# A nanobody against a HesB/YadR/YfhF-family protein

How can a binder cover greasy side chains while satisfying the polar groups beside them? That is the problem at this site on a HesB/YadR/YfhF-family protein from an Actinomycetes bacterium, where a helix lies next to strands bearing both hydrophobic and charged residues. Every structure and binding outcome here comes from computation, and nothing was measured.

Target: MIELTEWAREIVTKSQAAAARFNPSARIRLARVGGEVRAELTDQPSAEDQVVPVGSVELYVESGLEGLLDVEEPHDRLVLRPLGSAPNARGH

Starting nanobody: QVQLVESGGGLVQPGRSLRLSCAASGYTGSFFSAAWYRQAPGKQRELVASILNLNLTQYADSVKGRFTISRDNGKNTVYLQMNSLKPEDTAVYYCNVELGQYWGQGTQVTVSS

In silico complex, binder last:
């Protein structure tokens, strides 16, 4: 199960909208690479990806990942933490 | 006021590399987005590469595999590494940030024998 903090929802939604300006078929896909969650743009997500609704957009997540998707400073990195974790504090 | 200054352009032979920089001043946060565009004489300005939050990147088909956009941690500077340059890459290169809200004045890149 993948859940998102409010901050992560905002970052995903804003990034999807920006990417769609250049490629309306672009989708954000998350996968674990070298122990970190990494985001990429793709217009051909895997059939095995988890599909996580985030408002009006869909986030694609590598099969087998589970947890709370949160944001970490600097540079608004996505991180995957245990379900039930407290959301990180946002900077201003 | 936000000001963007491009640098790193010049005249080079085909097959060589250049690295463009775009330095921002007057901005107090990290950019959500940055991009490089180019415009050859008589043509429309076209997207070359963009980088968003989460390090999401997009590239024009004509530059994929040759160009890499990046940005500096802790600084408001955006880079474009241009490898294997071709005469068709000849253009004025412009950076922008925040989805076109701020633009630089451009730097000339000329690839010629």
């Amino acid at each position: 199960m993948i859940e998102l903090t409010e901050w992560a929802r905002e970052i995903v939604t804003k990034s999807q909208a920006a990417a769609a300006r250049f490629n309306p078929s672009a989708r954000i896909r998350l996968a674990r690479v070298g122990g970190e969650v990494r985001a990429e743009l793709t217009d051909q997500p895997s059939a095995e990806d988890q599909v996580v609704p985030v408002g009006s957009v869909e986030l694609y997540v590598e099969s087998g990942l589970e947890g709370l998707l949160d944001v970490e400073e600097p540079h608004d990195r996505l991180v995957l933490r245990p379900l039930g974790s407290a959301p990180n504090a946002r900077g201003h | 006021q936000v000001q963007l200054v491009e640098s790193g352009g010049g005249l080079v032979q085909p097959g060589r590399s250049l690295r463009l920089s775009c330095a921002a001043s007057g901005y107090t946060g990290s950019f959500f987005s940055a991009a490089w565009y180019r415009q050859a004489p008589g043509k429309q300005r076209e997207l070359v590469a963009s980088i968003l939050n989460l390090n999401l990147t997009q590239y024009a088909d004509s530059v994929k595999g040759r160009f890499t956009i990046s940005r500096d941690n802790g600084k408001n500077t955006v880079y474009l590494q241009m490898n294997s340059l071709k005469p068709e890459d000849t253009a004025v290169y412009y950076c922008n940030v925040e989805l076109g809200q701020y633009w630089g004045q451009g730097t000339q890149v000329t690839v010629s024998s």

Numbering runs sequentially along each chain, not by an antibody scheme. Substitutions are always in the nanobody, and each round is compared with the parent, the best design so far.

## CDR2 at the helix and its neighboring strand

Round 1. What does L52F do in CDR2?

Prediction: Affinity falls sharply. L52 rests on target helix residues A18 and A19, and phenylalanine keeps both while adding target F22. The contacts do not explain the loss, though the ring may be too bulky.

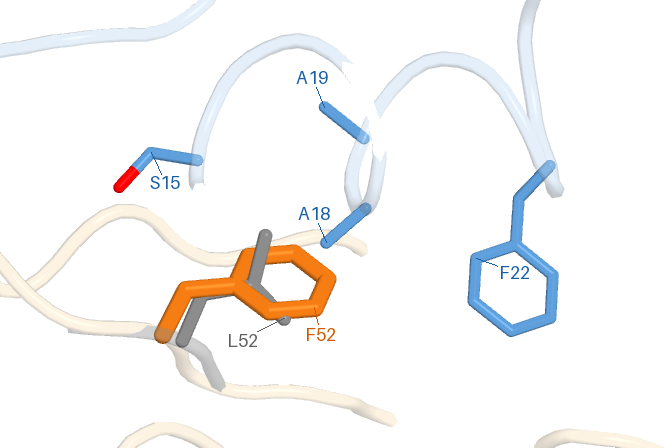
L52F near target A18, A19 and F22, with the old side chain gray, the new one orange and target residues blue. These views use one predicted model apiece and draw its polar contacts as dashes; only those that persist from model to model count as bonds in the text.

Round 2. How does L52Y fare?

Prediction: Again, predicted affinity drops steeply. No reliable pose emerges, so tyrosine's contacts are unknown. Both results suggest that an aromatic ring fits poorly against these alanines.

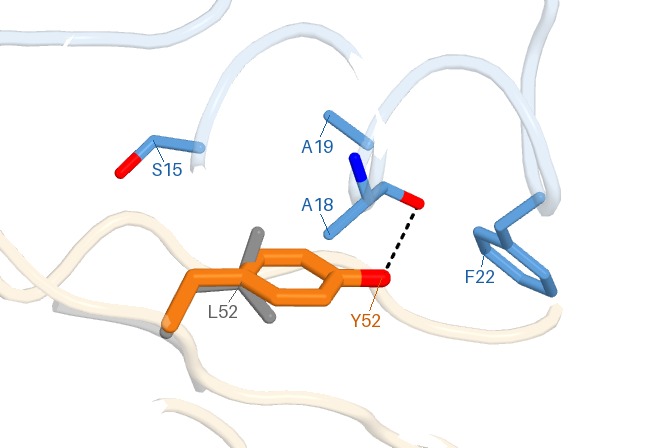
L52Y beside target S15, A18, A19 and F22.

Round 3. What follows from N53R in CDR2?

Prediction: Affinity rises, and this becomes the parent. Asparagine hydrogen-bonded to target D76; arginine forms a salt bridge with it and lies against target I11, plausibly suiting both charge and grease. Binder R71 also pairs with D76 and binder L54 gains a backbone hydrogen bond to it, while binder N73 releases target H75.

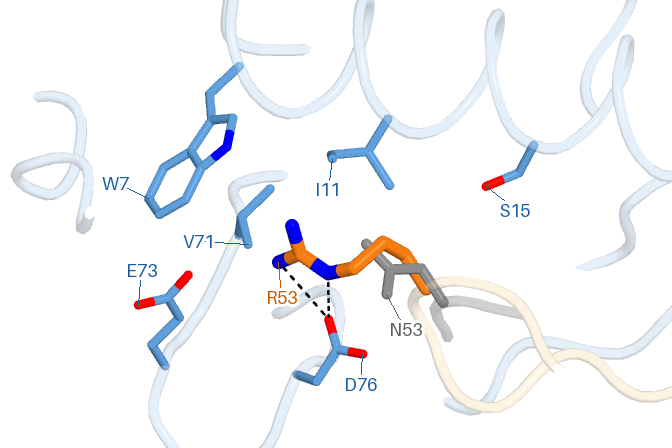
N53R with target I11 and D76.

## The strand surface and CDR1

Round 4. What is the effect of S30D/S50E/L56D?

Prediction: A large fall in modelled affinity, with no dependable pose. L56 covered target I28, A39, E40 and L41, while S50 grazed target F22 and S30 had no steady partner. Carboxylates probably suit these largely nonpolar surfaces badly.

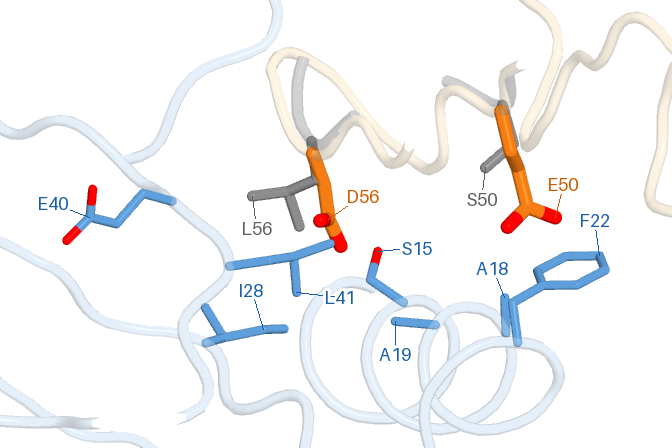
L56D and S50E on the parent's pose, near target F22, I28, E40 and L41.

Round 5. And L54Y/L56Y/T57G?

Prediction: Affinity falls far, and the complex cannot be placed confidently. L54 nestled among target I11, A39, R77 and L78, and T57 brushed target L41. Tyrosines may crowd the two leucine sites, or glycine may loosen CDR2.

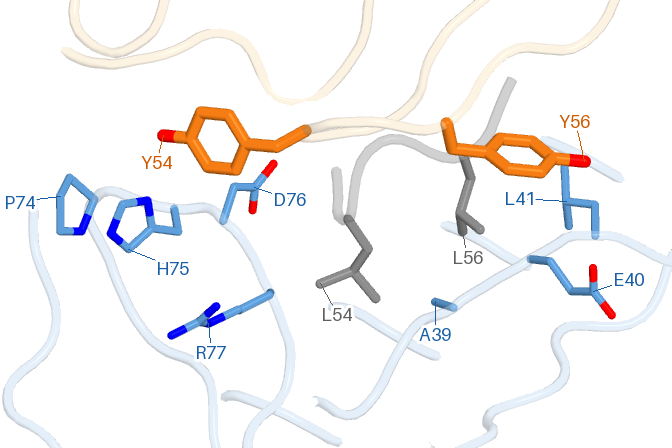
L54Y and L56Y on the parent's pose, near target A39, L41, D76 and R77.

Round 6. Where does S30T/F32V/L56G lead?

Prediction: To much lower predicted affinity and an uncertain pose. F32 in CDR1 lay on target K14 and S15. Shrinking it and deleting the L56 side chain probably removes packing from both helix and strands.

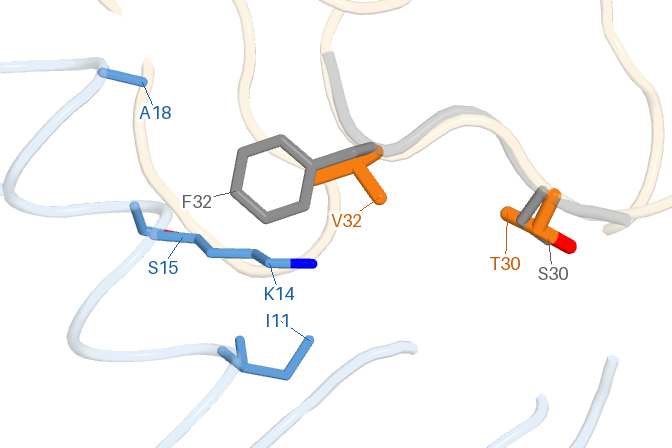
F32V and S30T on the parent's pose, beside target K14 and S15.

Round 7. What happens with R53N/Q101R?

Prediction: Affinity falls heavily. Asparagine retains a hydrogen bond to target D76, but the salt bridge from 53, its contact with target I11 and the L54 backbone bond disappear. Position 101 in CDR3 has no steady partner either way, so the reversal at 53 is the likelier cause.

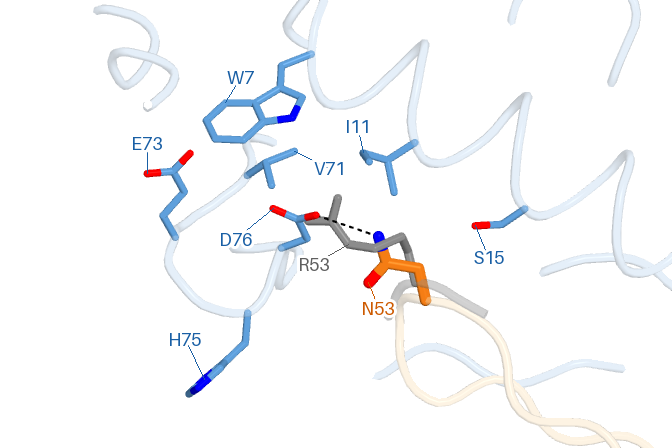
R53N with target I11 and D76.

Round 8. What does F32M do?

Prediction: Affinity holds about level, and the parent stays. Methionine covers target K14 and S15 as phenylalanine did, suggesting that a ring is unnecessary. Binder L52 leaves target S15 and binder Q58 leaves target A19, at little apparent cost.

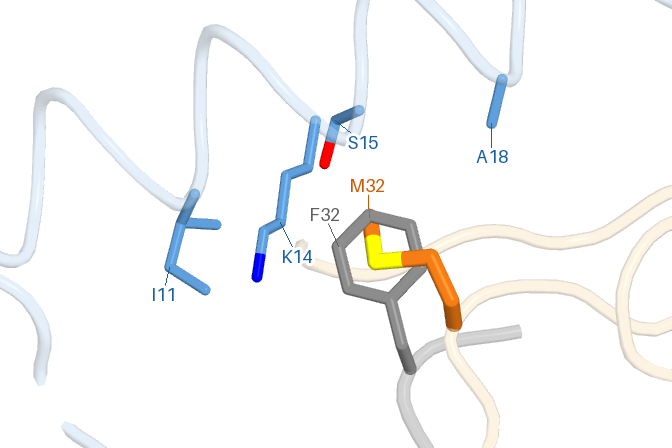
F32M against target K14 and S15.

Round 9. How does R53N/L56V compare?

Prediction: Computed affinity plunges, and no trustworthy pose remains. The arginine that paired with target D76 is gone, and shorter valine may not span the surface from target I28 to L41. Their shares cannot be separated.

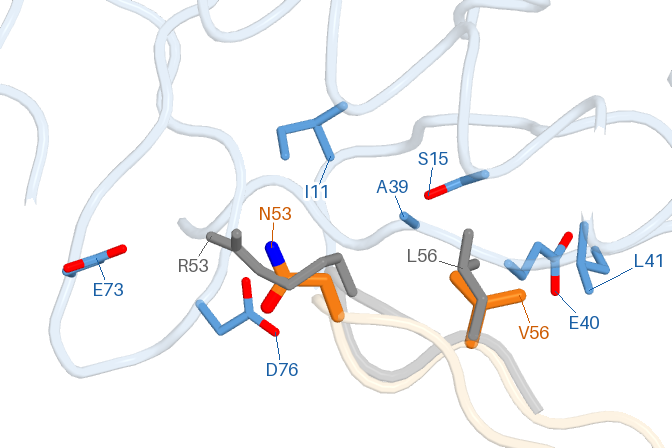
L56V and R53N on the parent's pose, near target L41 and D76.

## Around target F22

Round 10. What comes of A34S/S50F/Q101K?

Prediction: Affinity rises, and all three substitutions carry forward. Serine 50 only grazed target F22, whereas phenylalanine packs against both F22 and target L41. Binder L99 also reaches F22, and binder Q58 trades target A19 for a hydrogen bond to target N23. Positions 34 and 101 lack steady contacts, so F50 is the probable contributor, though it is not tested alone.

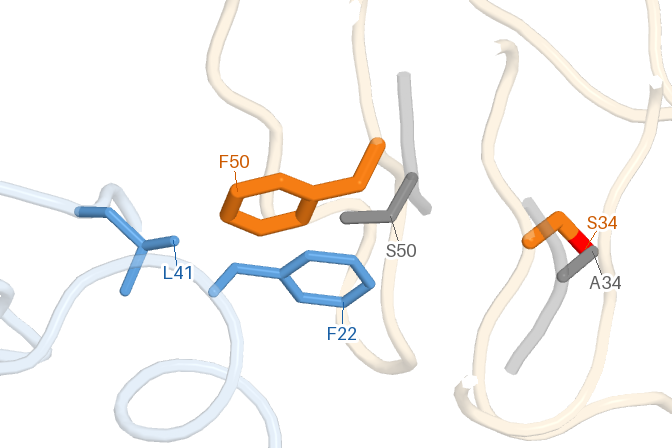
S50F and A34S with target F22 and L41.

Round 11. What about L52Q?

Prediction: Modelled affinity barely moves, so leucine stays. Glutamine exchanges packing on target A18, A19 and F22 for contact with target S15, including a hydrogen bond to its backbone. Binder F32 leaves the helix, and binder R53 approaches the like-charged target K14. Gains and losses may cancel, and shape seems to matter more than polarity at 52.

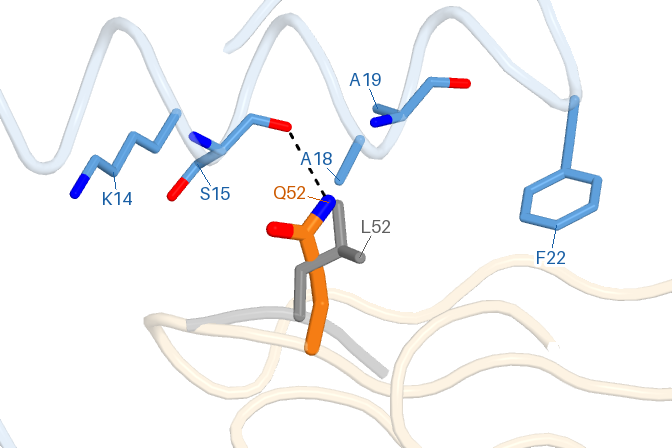
L52Q among target S15, A18, A19 and F22.

Round 12. How does F50M/L52F/L99A perform?

Prediction: Affinity falls a long way. Methionine keeps target F22 but loses target L41, while F52 settles on target S15, A19 and L41. L99 in CDR3 covered target A18, R21 and F22; alanine merely skims R21. Thinner cover around F22 may add to the cost of a ring at 52.

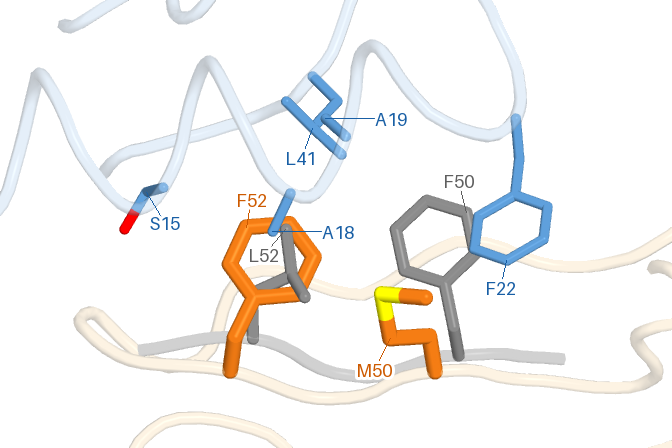
L52F and F50M near target A19, F22 and L41.

Round 13. What results from R53W/L56M?

Prediction: A steep fall in predicted affinity. Methionine touches the same four target residues as L56. Tryptophan keeps target I11 but cannot form a salt bridge with target D76, and the L54 backbone bond also goes. The missing charge is the more likely explanation.

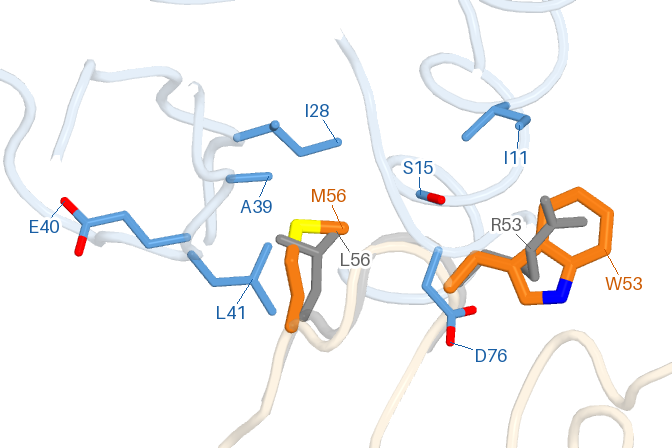
L56M and R53W with target I11, I28, L41 and D76.

Round 14. What does F50N/L54I bring?

Prediction: Affinity drops markedly. Asparagine gives up target F22 and L41, scarcely reaching target A18. Isoleucine keeps target I11 but swaps target R77 and L78 for S15 and D76, without leucine's backbone bond. Both lost cover and altered branching could contribute.

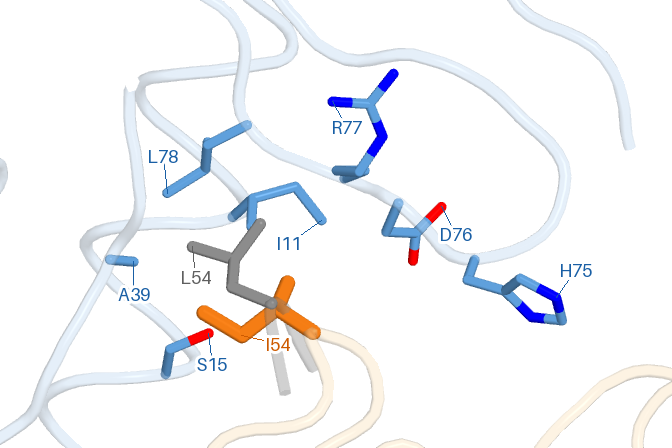
L54I among target I11, S15, D76, R77 and L78.

Round 15. How does L52F/R53Q/L54Q turn out?

Prediction: Expected affinity falls greatly, leaving no credible pose. A ring already costly alone is joined by loss of the charge facing target D76 and of the leucine against target I11 and L78. Any of these might be responsible.

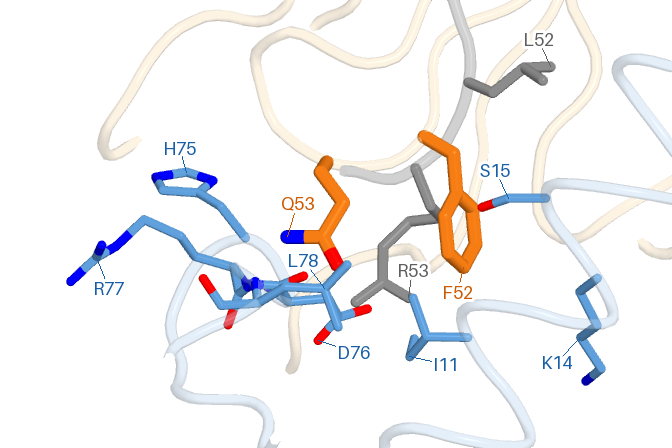
R53Q and L52F near target I11, S15 and D76.

Round 16. And A35L/F50M/L52G?

Prediction: Affinity falls sharply. The pose shifts: A35 in CDR1 touched target F22, but neither L35 nor G52 has a steady partner. Methionine moves onto target A18 and A19, keeping F22 but losing target L41, and L54 loses its backbone bond to target D76. Redistributing bulk seems to unseat CDR2.

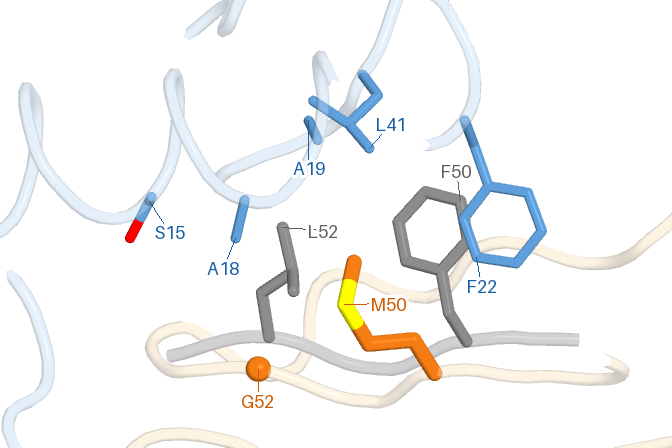
F50M and L52G with target A18, A19, F22 and L41.

## The helix and strand flanks

Round 17. What is the effect of F32S/L56P?

Prediction: Computed affinity falls severely, and the pose is unresolved. Serine is probably too small to replace F32 on target K14, S15 and A18. Proline may distort CDR2 where leucine lay across the target strands.

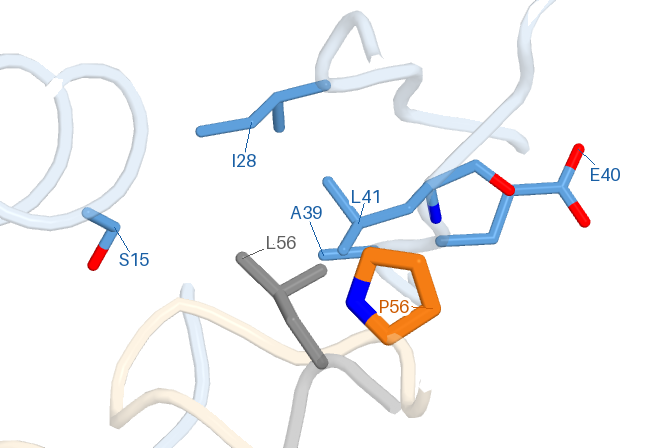
L56P on the parent's pose, beside target I28, A39, E40 and L41.

Round 18. What follows from F32M/T57S?

Prediction: Affinity rises, making this the parent. Methionine keeps only target K14 of phenylalanine's three partners, and serine brushes target L41 as threonine did. Binder S33 gains target F22, and binder Q58 gains a hydrogen bond to target D43. The benefit may be indirect; F32M was neutral on an earlier parent, and neither substitution is isolated here.

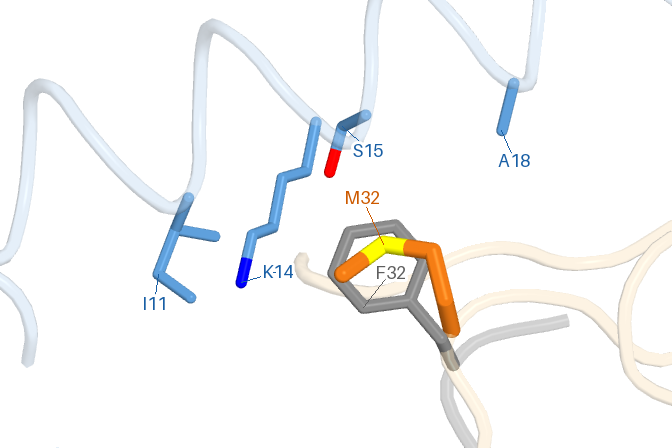
F32M with target K14, S15 and A18.

Round 19. How does F50T/L56Y fare?

Prediction: Affinity falls far, with no convincing pose. Both original residues touched target L41. Threonine probably cannot bridge it to target F22, and tyrosine may overfill the strand site.

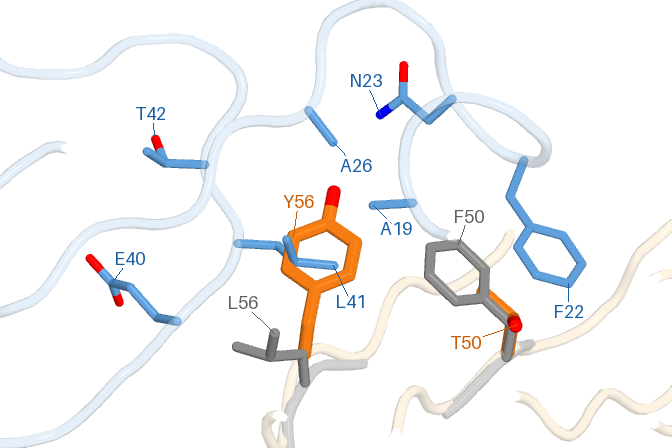
L56Y and F50T on the parent's pose, near target F22, E40 and L41.

## The assembled interface

The best design comes from round 18 and carries F32M/A34S/S50F/N53R/T57S/Q101K. Its modelled interface is confident, and its predicted affinity is far above that of the start.

Final nanobody: QVQLVESGGGLVQPGRSLRLSCAASGYTGSFMSSAWYRQAPGKQRELVAFILRLNLSQYADSVKGRFTISRDNGKNTVYLQMNSLKPEDTAVYYCNVELGKYWGQGTQVTVSS

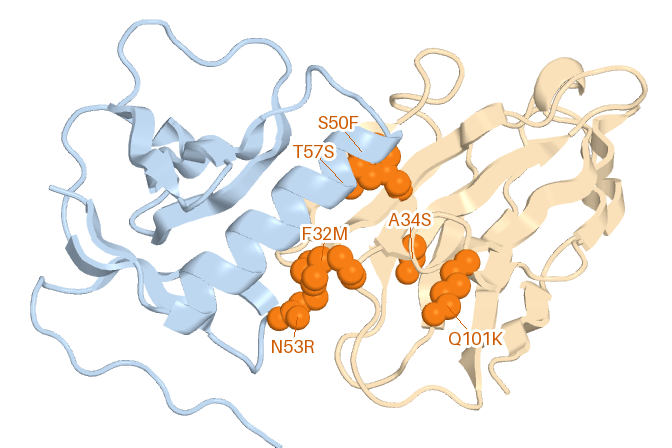
The final complex, with the target pale blue, the binder pale orange and side chains that differ from the start as orange spheres.

## What this target wants

The predictions favor an interface carried by CDR2. Target D76 is best met by arginine at 53, supported by framework R71 and a backbone hydrogen bond from L54. Target F22 and L41 suit phenylalanine at 50, with binder S33, A35, L47 and L99 also surrounding F22. Binder Q58 supplies hydrogen bonds to target N23 and D43.

Leucine is favored at 54, against target I11 and L78, and at 56, across target I28 and A39 to L41. Every variant replacing either has much lower predicted affinity, although each includes other substitutions. Position 52 accepts leucine or glutamine, and 32 accepts phenylalanine or methionine.

The models argue against aromatic rings at 52, losing the positive charge at 53 and, less conclusively, trading F50 for a smaller side chain or placing acids against the hydrophobic patch.